Minibinder design against a bacteriophage CI repressor helix-turn-helix protein

The target is a bacteriophage CI repressor helix-turn-helix domain-containing protein from bacteria, possibly one domain of it.

Target sequence: MPRKYSDINEIARRIIALSALYPTNRAFLDKCGITNHSLITDLKKRRIKNPGADILVKVVKGSGCSGSWLLTGHGNMFDKATTYIEEEVGVSYIMIKETSNLIDEFEKRIESDDCELTDDLQLKISKLMVKILERRMAKELQ

Starting minibinder: SEEEEEMVEEAEILFRLVILLLKLLRKRVKKVGPEVSEEIREFLEENTEESIIERIAESENKEEVYDIFEDIREKAKKVNIIVKSLS

Here is the predicted structure of the unmutated complex.
Amino acid sequence: MPRKYSDINEIARRIIALSALYPTNRAFLDKCGITNHSLITDLKKRRIKNPGADILVKVVKGSGCSGSWLLTGHGNMFDKATTYIEEEVGVSYIMIKETSNLIDEFEKRIESDDCELTDDLQLKISKLMVKILERRMAKELQ
Amino acid sequence: SEEEEEMVEEAEILFRLVILLLKLLRKRVKKVGPEVSEEIREFLEENTEESIIERIAESENKEEVYDIFEDIREKAKKVNIIVKSLS
């Protein structure tokens, strides 16, 4: 039971979480086509209790999140099908696309009852996270 | 911009990886059963997908989001070592 923003509407909290994955609130809002540039701040400050349906549709379309998750909290934030983003960004795009394919494979293996994969798979997942985190930090130092 | 989209994609991938890491750990804990310490149970209870989403939402900048993912990865690694020693 989180205490830091327990008074914020659950849907609003999920929108705030989605926005936090973007470099800035403006980047998130621009991607979603939302012209109220203070939306995220207004949700955090409880100036807006419930976002309207038009905002929710824009968030789903812009962020690629699961509409079911956004509305109910049930399921994953990103559907397996909706986390595959097809964009050409040179080497970075190739690495991200390959990692996304590996994630799909890992999810299939985890959902099976084959328990003997956990040691090897755990290590692979952890190493992928380190690789991405270290690469991001190297870019920020440039 | 391309860099902004890349950062979003990286964050999405990291989020999915953290969730997978925790799912695997929960499966291992379930197989070990009642001998798992309260500390390990509390770690898993505190790091549900919903709780992680809330930590991300409360972050003030992108660096904090990456720190959340690394913090969970490190702790999950330590917990995994303990769980392996029980089996």

All structures and effects on binding here are computational predictions, and none has been measured.

Trial 1 makes E50D in binder helix 3, where the glutamate only grazes target R13. Following the mutation, predicted binding is essentially unaltered. The shorter aspartate has no stable partner, and binder E54 loses its salt bridge to R13, so this edge of the interface seems to contribute little. The starting design remains the current lead.

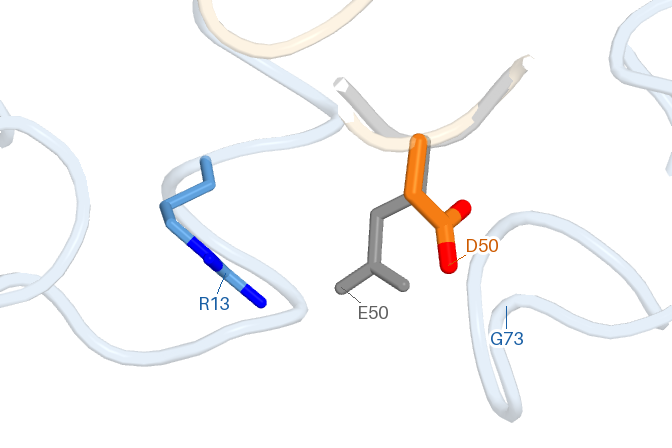
E50D near target R13 and G73, with the old side chain gray, the new one orange and target residues blue. In every panel, a dashed line is a polar contact in that particular model; the text follows the consensus of the predictions, so the two can differ.

Trial 2 combines I53V in binder helix 3 with Y66F in helix 4. I53 rests against target A17, W69 and M77, and Y66 against target L133 and R136. Next to the current lead, this variant is predicted to bind better, and it takes over. V53 keeps the W69 contact, while F66 keeps the tyrosine's partners. Dropping a hydroxyl may suit the greasy surface around L133, but the contacts show no clear cause and neither mutation is tested alone.

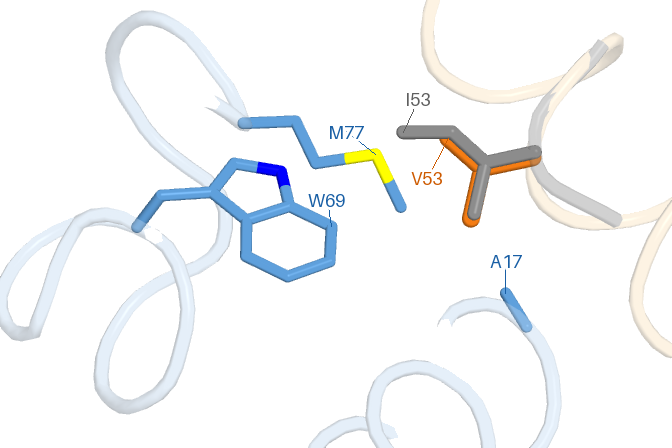
I53V with target A17, W69 and M77.

Trial 3 introduces N80Y in binder helix 4, where the asparagine touches target Q122. The binder is now expected to bind more readily, and the mutation is carried forward. Y80 lies against target Q122 and D119 and hydrogen-bonds to D119. The ring probably supplies both a broader contact surface and the reach to bring a hydroxyl to the carboxylate.

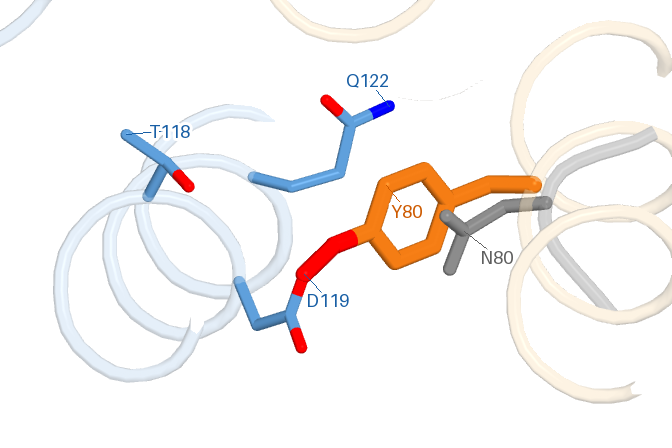
N80Y with target T118, D119 and Q122.

Trial 4 pairs L21W in binder helix 1 with R73M in helix 4. L21 contacts target Q122 and I125, while R73 hydrogen-bonds to target S126 and lies along M129 and V130. The pair is a heavy loss for predicted binding. W21 reaches M129 and hydrogen-bonds to S126 and the Q122 backbone, but M73 retains only M129. The indole may crowd the site, or the arginine's reach and polar tip may be missed.

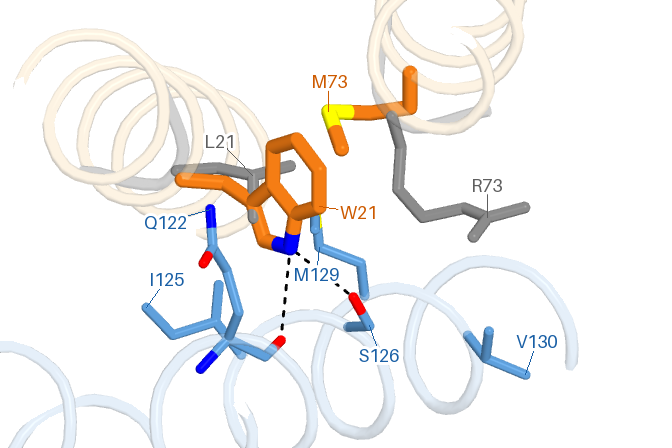
L21W and R73M with target Q122, I125, S126, M129 and V130.

Trial 5 tests E10L in binder helix 1, where the glutamate touches target I132 and forms salt bridges with R136 and K139. Following this change, computed binding is about the same, and the current lead stays. L10 sits against target I96 and I132, so added hydrophobic contact plausibly offsets the lost charge pairing.

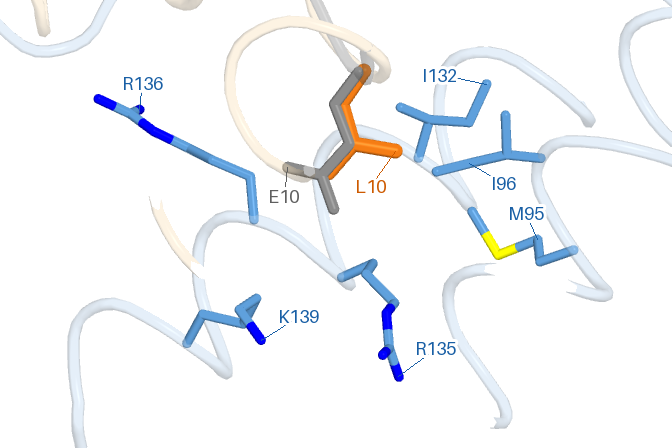
E10L with target M95, I96, I132, R135, R136 and K139.

Trial 6 joins V8S in binder helix 1 to E70D in helix 4. V8 touches target Y22, and E70 touches target L133. The variant is predicted to bind about as well as the current lead, which is kept. Both smaller side chains hold on to their partners, which may explain the tolerance. Binder R73 also loses its hydrogen bond to target S126 without an evident net cost.

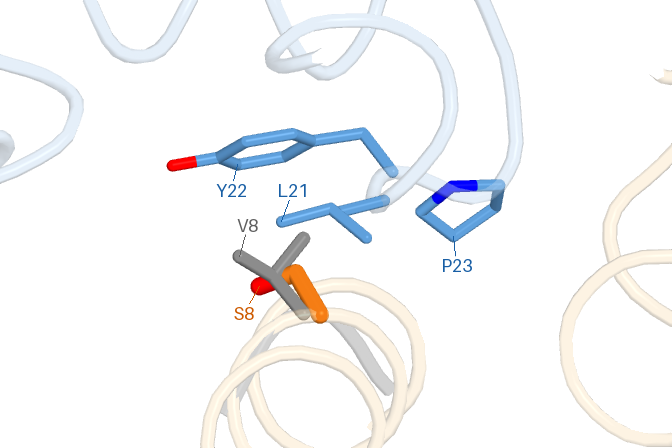
V8S with target L21, Y22 and P23.

Trial 7 makes E9F in binder helix 1 and S59L in the loop after helix 3. E9 leans on target I96, and S59 just brushes target A20. The binder is now predicted to bind less readily. F9 spreads over target I85, I96 and T99, while L59 hardly reaches target K44. Binder L24, K31 and V65 lose contacts, so the larger side chains may disturb the fit elsewhere.

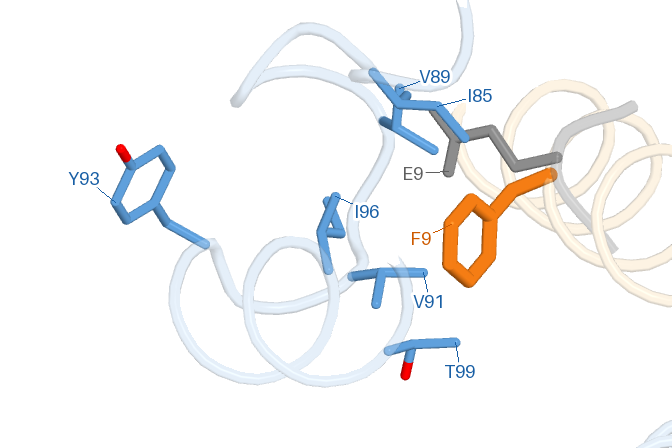
E9F with target I85, V89, V91, Y93, I96 and T99.

Trial 8 combines E9R and L24M in binder helix 1. E9 touches target I96, and L24 nestles among target I110, T118, L121 and Q122. This combination counts as a loss for predicted binding. R9 adds target Y84 and a salt bridge to E88, and M24 keeps the leucine's partners. Binder E5 now lies near the like-charged E88, and methionine's flexibility may carry a cost, but neither explanation is isolated.

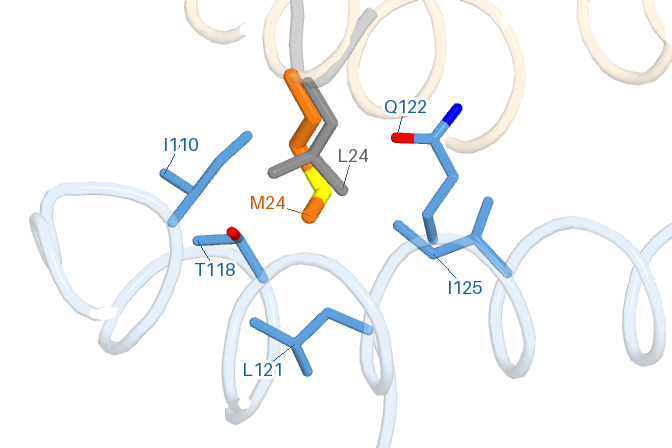
L24M with target I110, T118, L121, Q122 and I125.

Trial 9 puts L21E and K23Y into binder helix 1. L21 lies against target Q122 and I125, and K23 against target I110. Following these mutations, predicted binding is sharply reduced. Y23 contacts target F106 and I110, while E21 hydrogen-bonds to Q122 but gives up the leucine's packing. Placing a carboxylate beside hydrophobic I125 is a plausible penalty, though the tyrosine may share responsibility.

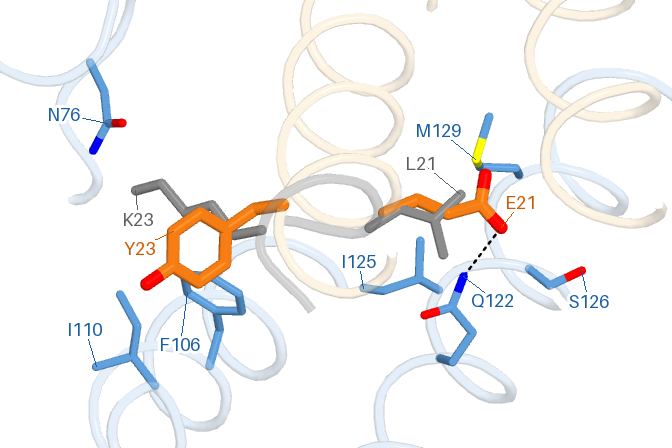
L21E and K23Y with target N76, F106, I110, Q122, I125, S126 and M129.

Trial 10 makes E5D near the start of binder helix 1, where the glutamate has no lasting target contact. Next to the current lead, the variant is expected to bind equally well and is not adopted. D5 also lacks a partner and keeps the same charge, so the target probably sees little difference.

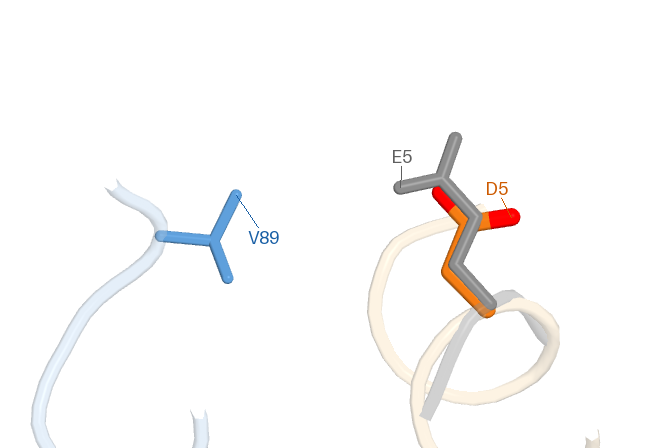
E5D near target V89.

Trial 11 tries E3F in the same helix, replacing a glutamate that forms a salt bridge with target R136. The binder is predicted to bind as before, leaving the current lead in place. F3 rests against R136 instead. Arginine can partner either an acid or an aromatic ring, and here the exchange appears roughly even.

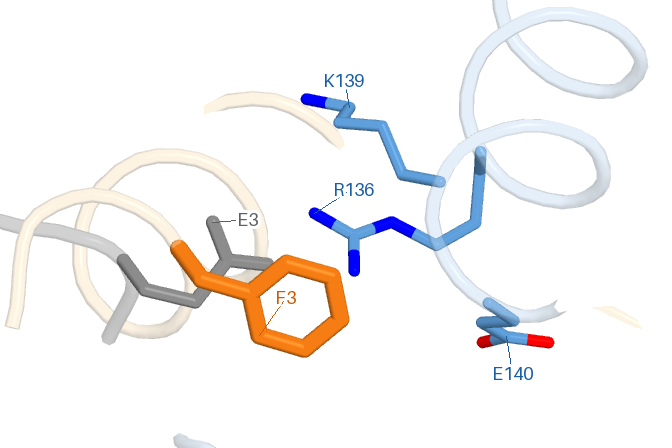
E3F with target R136, K139 and E140.

Trial 12 introduces I13L in binder helix 1, where the isoleucine contacts target I96 and T99. It is a win for predicted binding and becomes the current lead. L13 keeps those partners and extends to target S100 and I103, while binder R16 gains a hydrogen bond to S100. Leucine branches farther from the backbone than isoleucine, which likely fits this stretch of target helix better. It also generally favors helix formation.

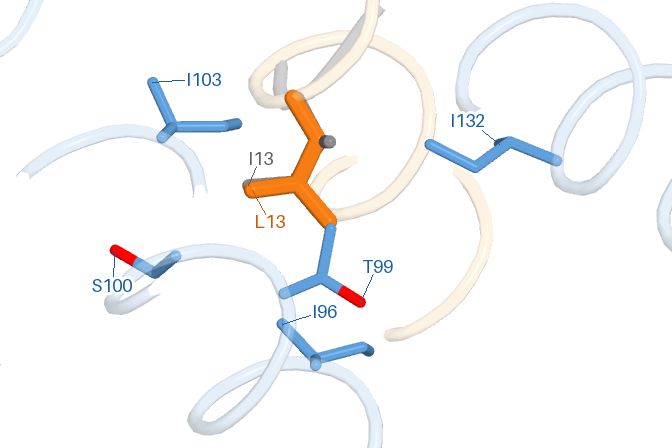
I13L with target I96, T99, S100, I103 and I132.

Trial 13 reverses a charge with K31E, toward the far end of binder helix 1. The lysine hydrogen-bonds to the backbone of target D113. Following the reversal, modelled binding is reduced. E31 touches target L117 instead, and binder K27 loses its hydrogen bond to the target S112 backbone. Glutamate cannot donate to a backbone carbonyl and is probably unwelcome beside this acidic loop.

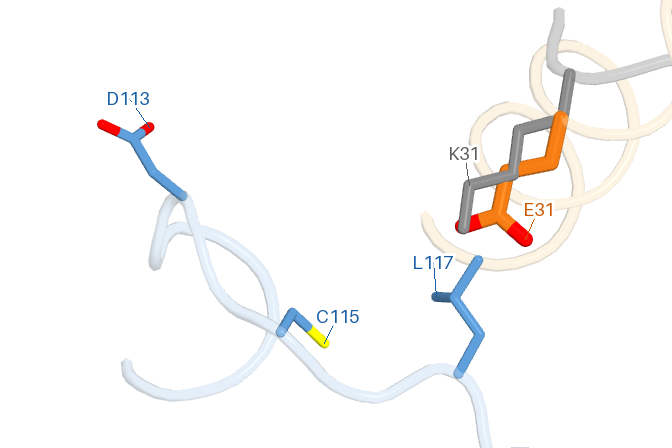
K31E with target D113, C115 and L117.

Trial 14 pairs E4F in binder helix 1 with R73I in helix 4. E4 touches target P23, while R73 spans target S126, M129 and V130 and hydrogen-bonds to the serine. Next to the current lead, the variant is predicted to bind far worse. F4 contacts target P23 and A27, but I73 only skims target I125 and M129. The binder shifts position, with its E6 and E10 turning to target K131. Isoleucine may be too short to replace the arginine, although F4 could also drive the shift.

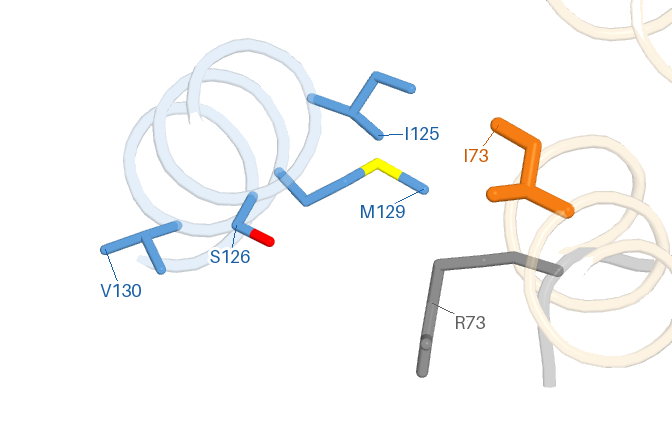
R73I with target I125, S126, M129 and V130.

Trial 15 makes L21Q alone, replacing the binder leucine that lies against target Q122, I125 and S126. The binder is expected to bind much as before, and the current lead stands. Q21 makes only glancing contact with those residues and M129. Close packing here therefore seems dispensable, which suggests that the losses in trials 4 and 9 arise from bulk, charge or the accompanying mutations.

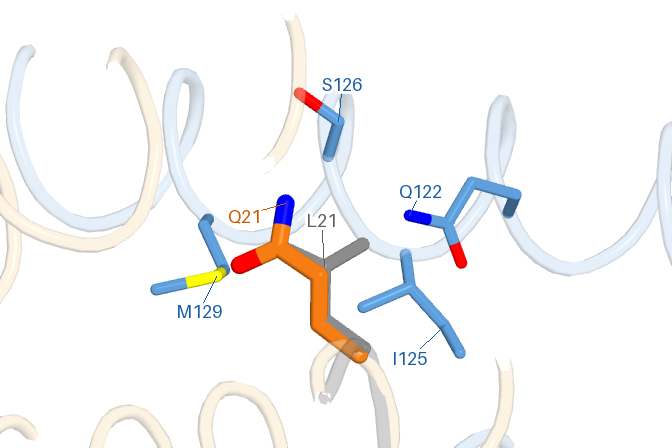
L21Q with target Q122, I125, S126 and M129.

Trial 16 combines binder mutations E9A and R73L. E9 touches target I96, and R73 has its hydrogen bond to target S126 and its contacts with M129 and V130. The pair comes out as a loss for predicted binding. A9 scarcely reaches I96, and L73 keeps S126 and M129 but loses V130 and the hydrogen bond. Every hydrophobic replacement for R73 gives up V130, hinting that reach matters, but each comes with another mutation.

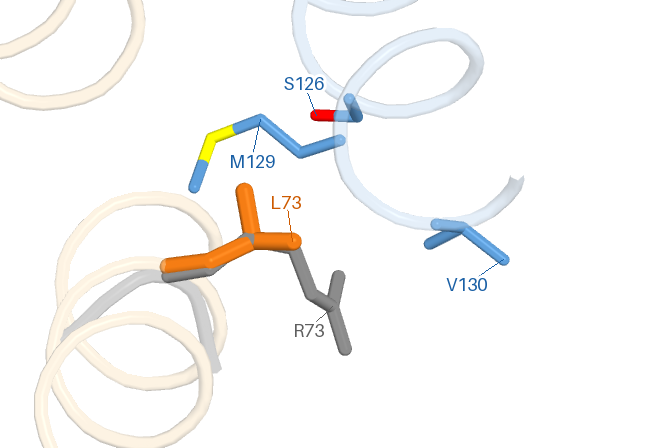
R73L with target S126, M129 and V130.

Trial 17 tests Y80K in binder helix 4, where the tyrosine contacts target Q122 and hydrogen-bonds to D119. Following the swap, predicted binding is reduced. K80 finds no steady partner, despite a charge that could complement D119. Together with trial 3, this suggests that a rigid ring with a well-placed hydroxyl suits the site better than a flexible positive side chain.

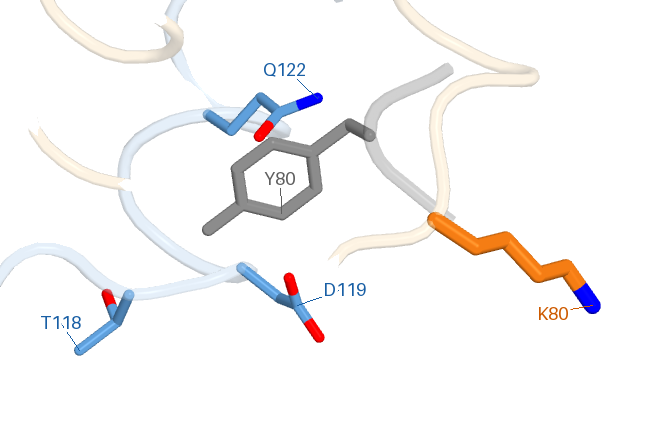
Y80K with target T118, D119 and Q122.

Trial 18 makes E4N in binder helix 1, where the glutamate rests against target P23. The variant is predicted to bind on a par with the current lead and is not kept. N4 preserves the proline contact, which apparently needs no negative charge.

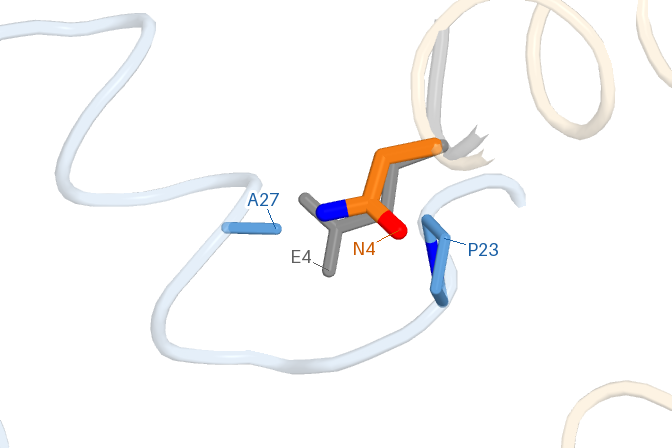
E4N with target P23 and A27.

Trial 19 joins V8S in binder helix 1 to E49Q in helix 3. V8 touches target Y22, and E49 lightly brushes target W69, G75, N76 and M77. The binder is now predicted to bind less readily. S8 still meets Y22, and Q49 hydrogen-bonds to the backbone of G75 and M77, so the contacts do not explain the drop. The tolerance of V8S in trial 6 casts suspicion on E49Q, but that trial had a different partner mutation and an earlier lead.

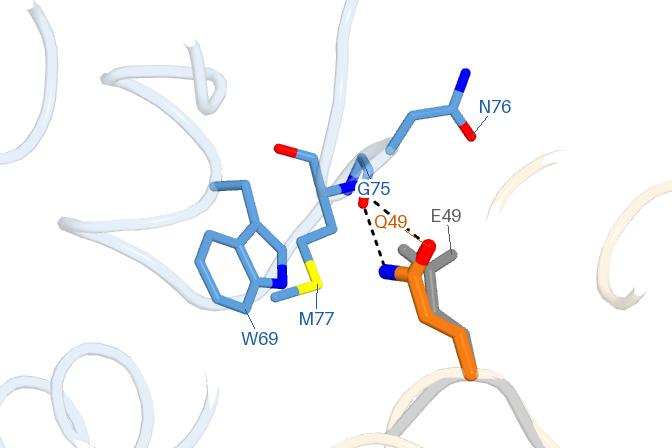
E49Q with target W69, G75, N76 and M77.

The best design overall is the lead from trial 12, carrying I13L, I53V, Y66F and N80Y. It is predicted to bind far better than the starting design, and its interface is modelled with confidence.

Final minibinder: SEEEEEMVEEAELLFRLVILLLKLLRKRVKKVGPEVSEEIREFLEENTEESIVERIAESENKEEVFDIFEDIREKAKKVYIIVKSLS

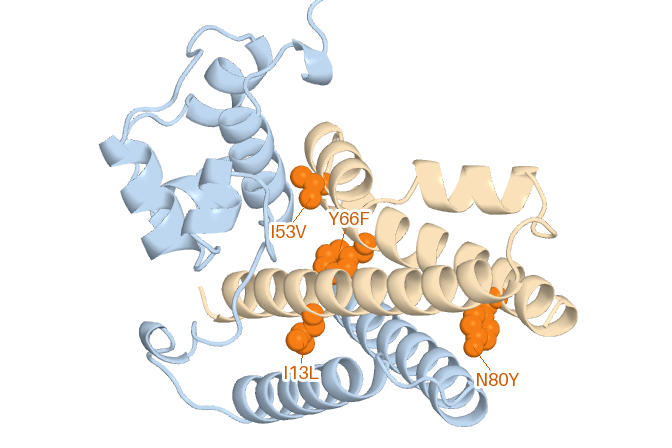
The whole final complex, with the target pale blue, the binder pale orange and side chains that differ from the start as orange spheres.

For this target, the predictions favor a long hydrophobic stripe on binder helix 1. L13, L14, L17, V18, L20 and L24 cover a target surface that includes I96, I103, F106, I110, L121, I125, M129 and I132. Most of these positions are not varied, so their role is inferred from the structure, but position 13 prefers leucine to isoleucine. Polar residues border the stripe, with binder R16 pairing with target D104 and E107, R28 with D119, and K27 and K31 holding the backbone from I110 to D113.

On the other binder helices, the predictions favor tyrosine at 80 against target D119 and Q122, and support keeping the long arginine at 73 across S126, M129 and V130. Binder V53 against target W69 and F66 against L133 and R136 are favored as a pair. Binder positions 3, 4, 5, 10 and 50 tolerate the substitutions tried, and 21 accepts glutamine.

The clearest things to avoid, by these predictions, are an acid at binder position 31 and lysine at 80. Hydrophobic replacements for R73, tryptophan or glutamate at 21, and replacements for E9 are also suspect, though all are seen only in double mutants. Added contacts alone are a poor guide, since several variants gain them and are still predicted to bind worse.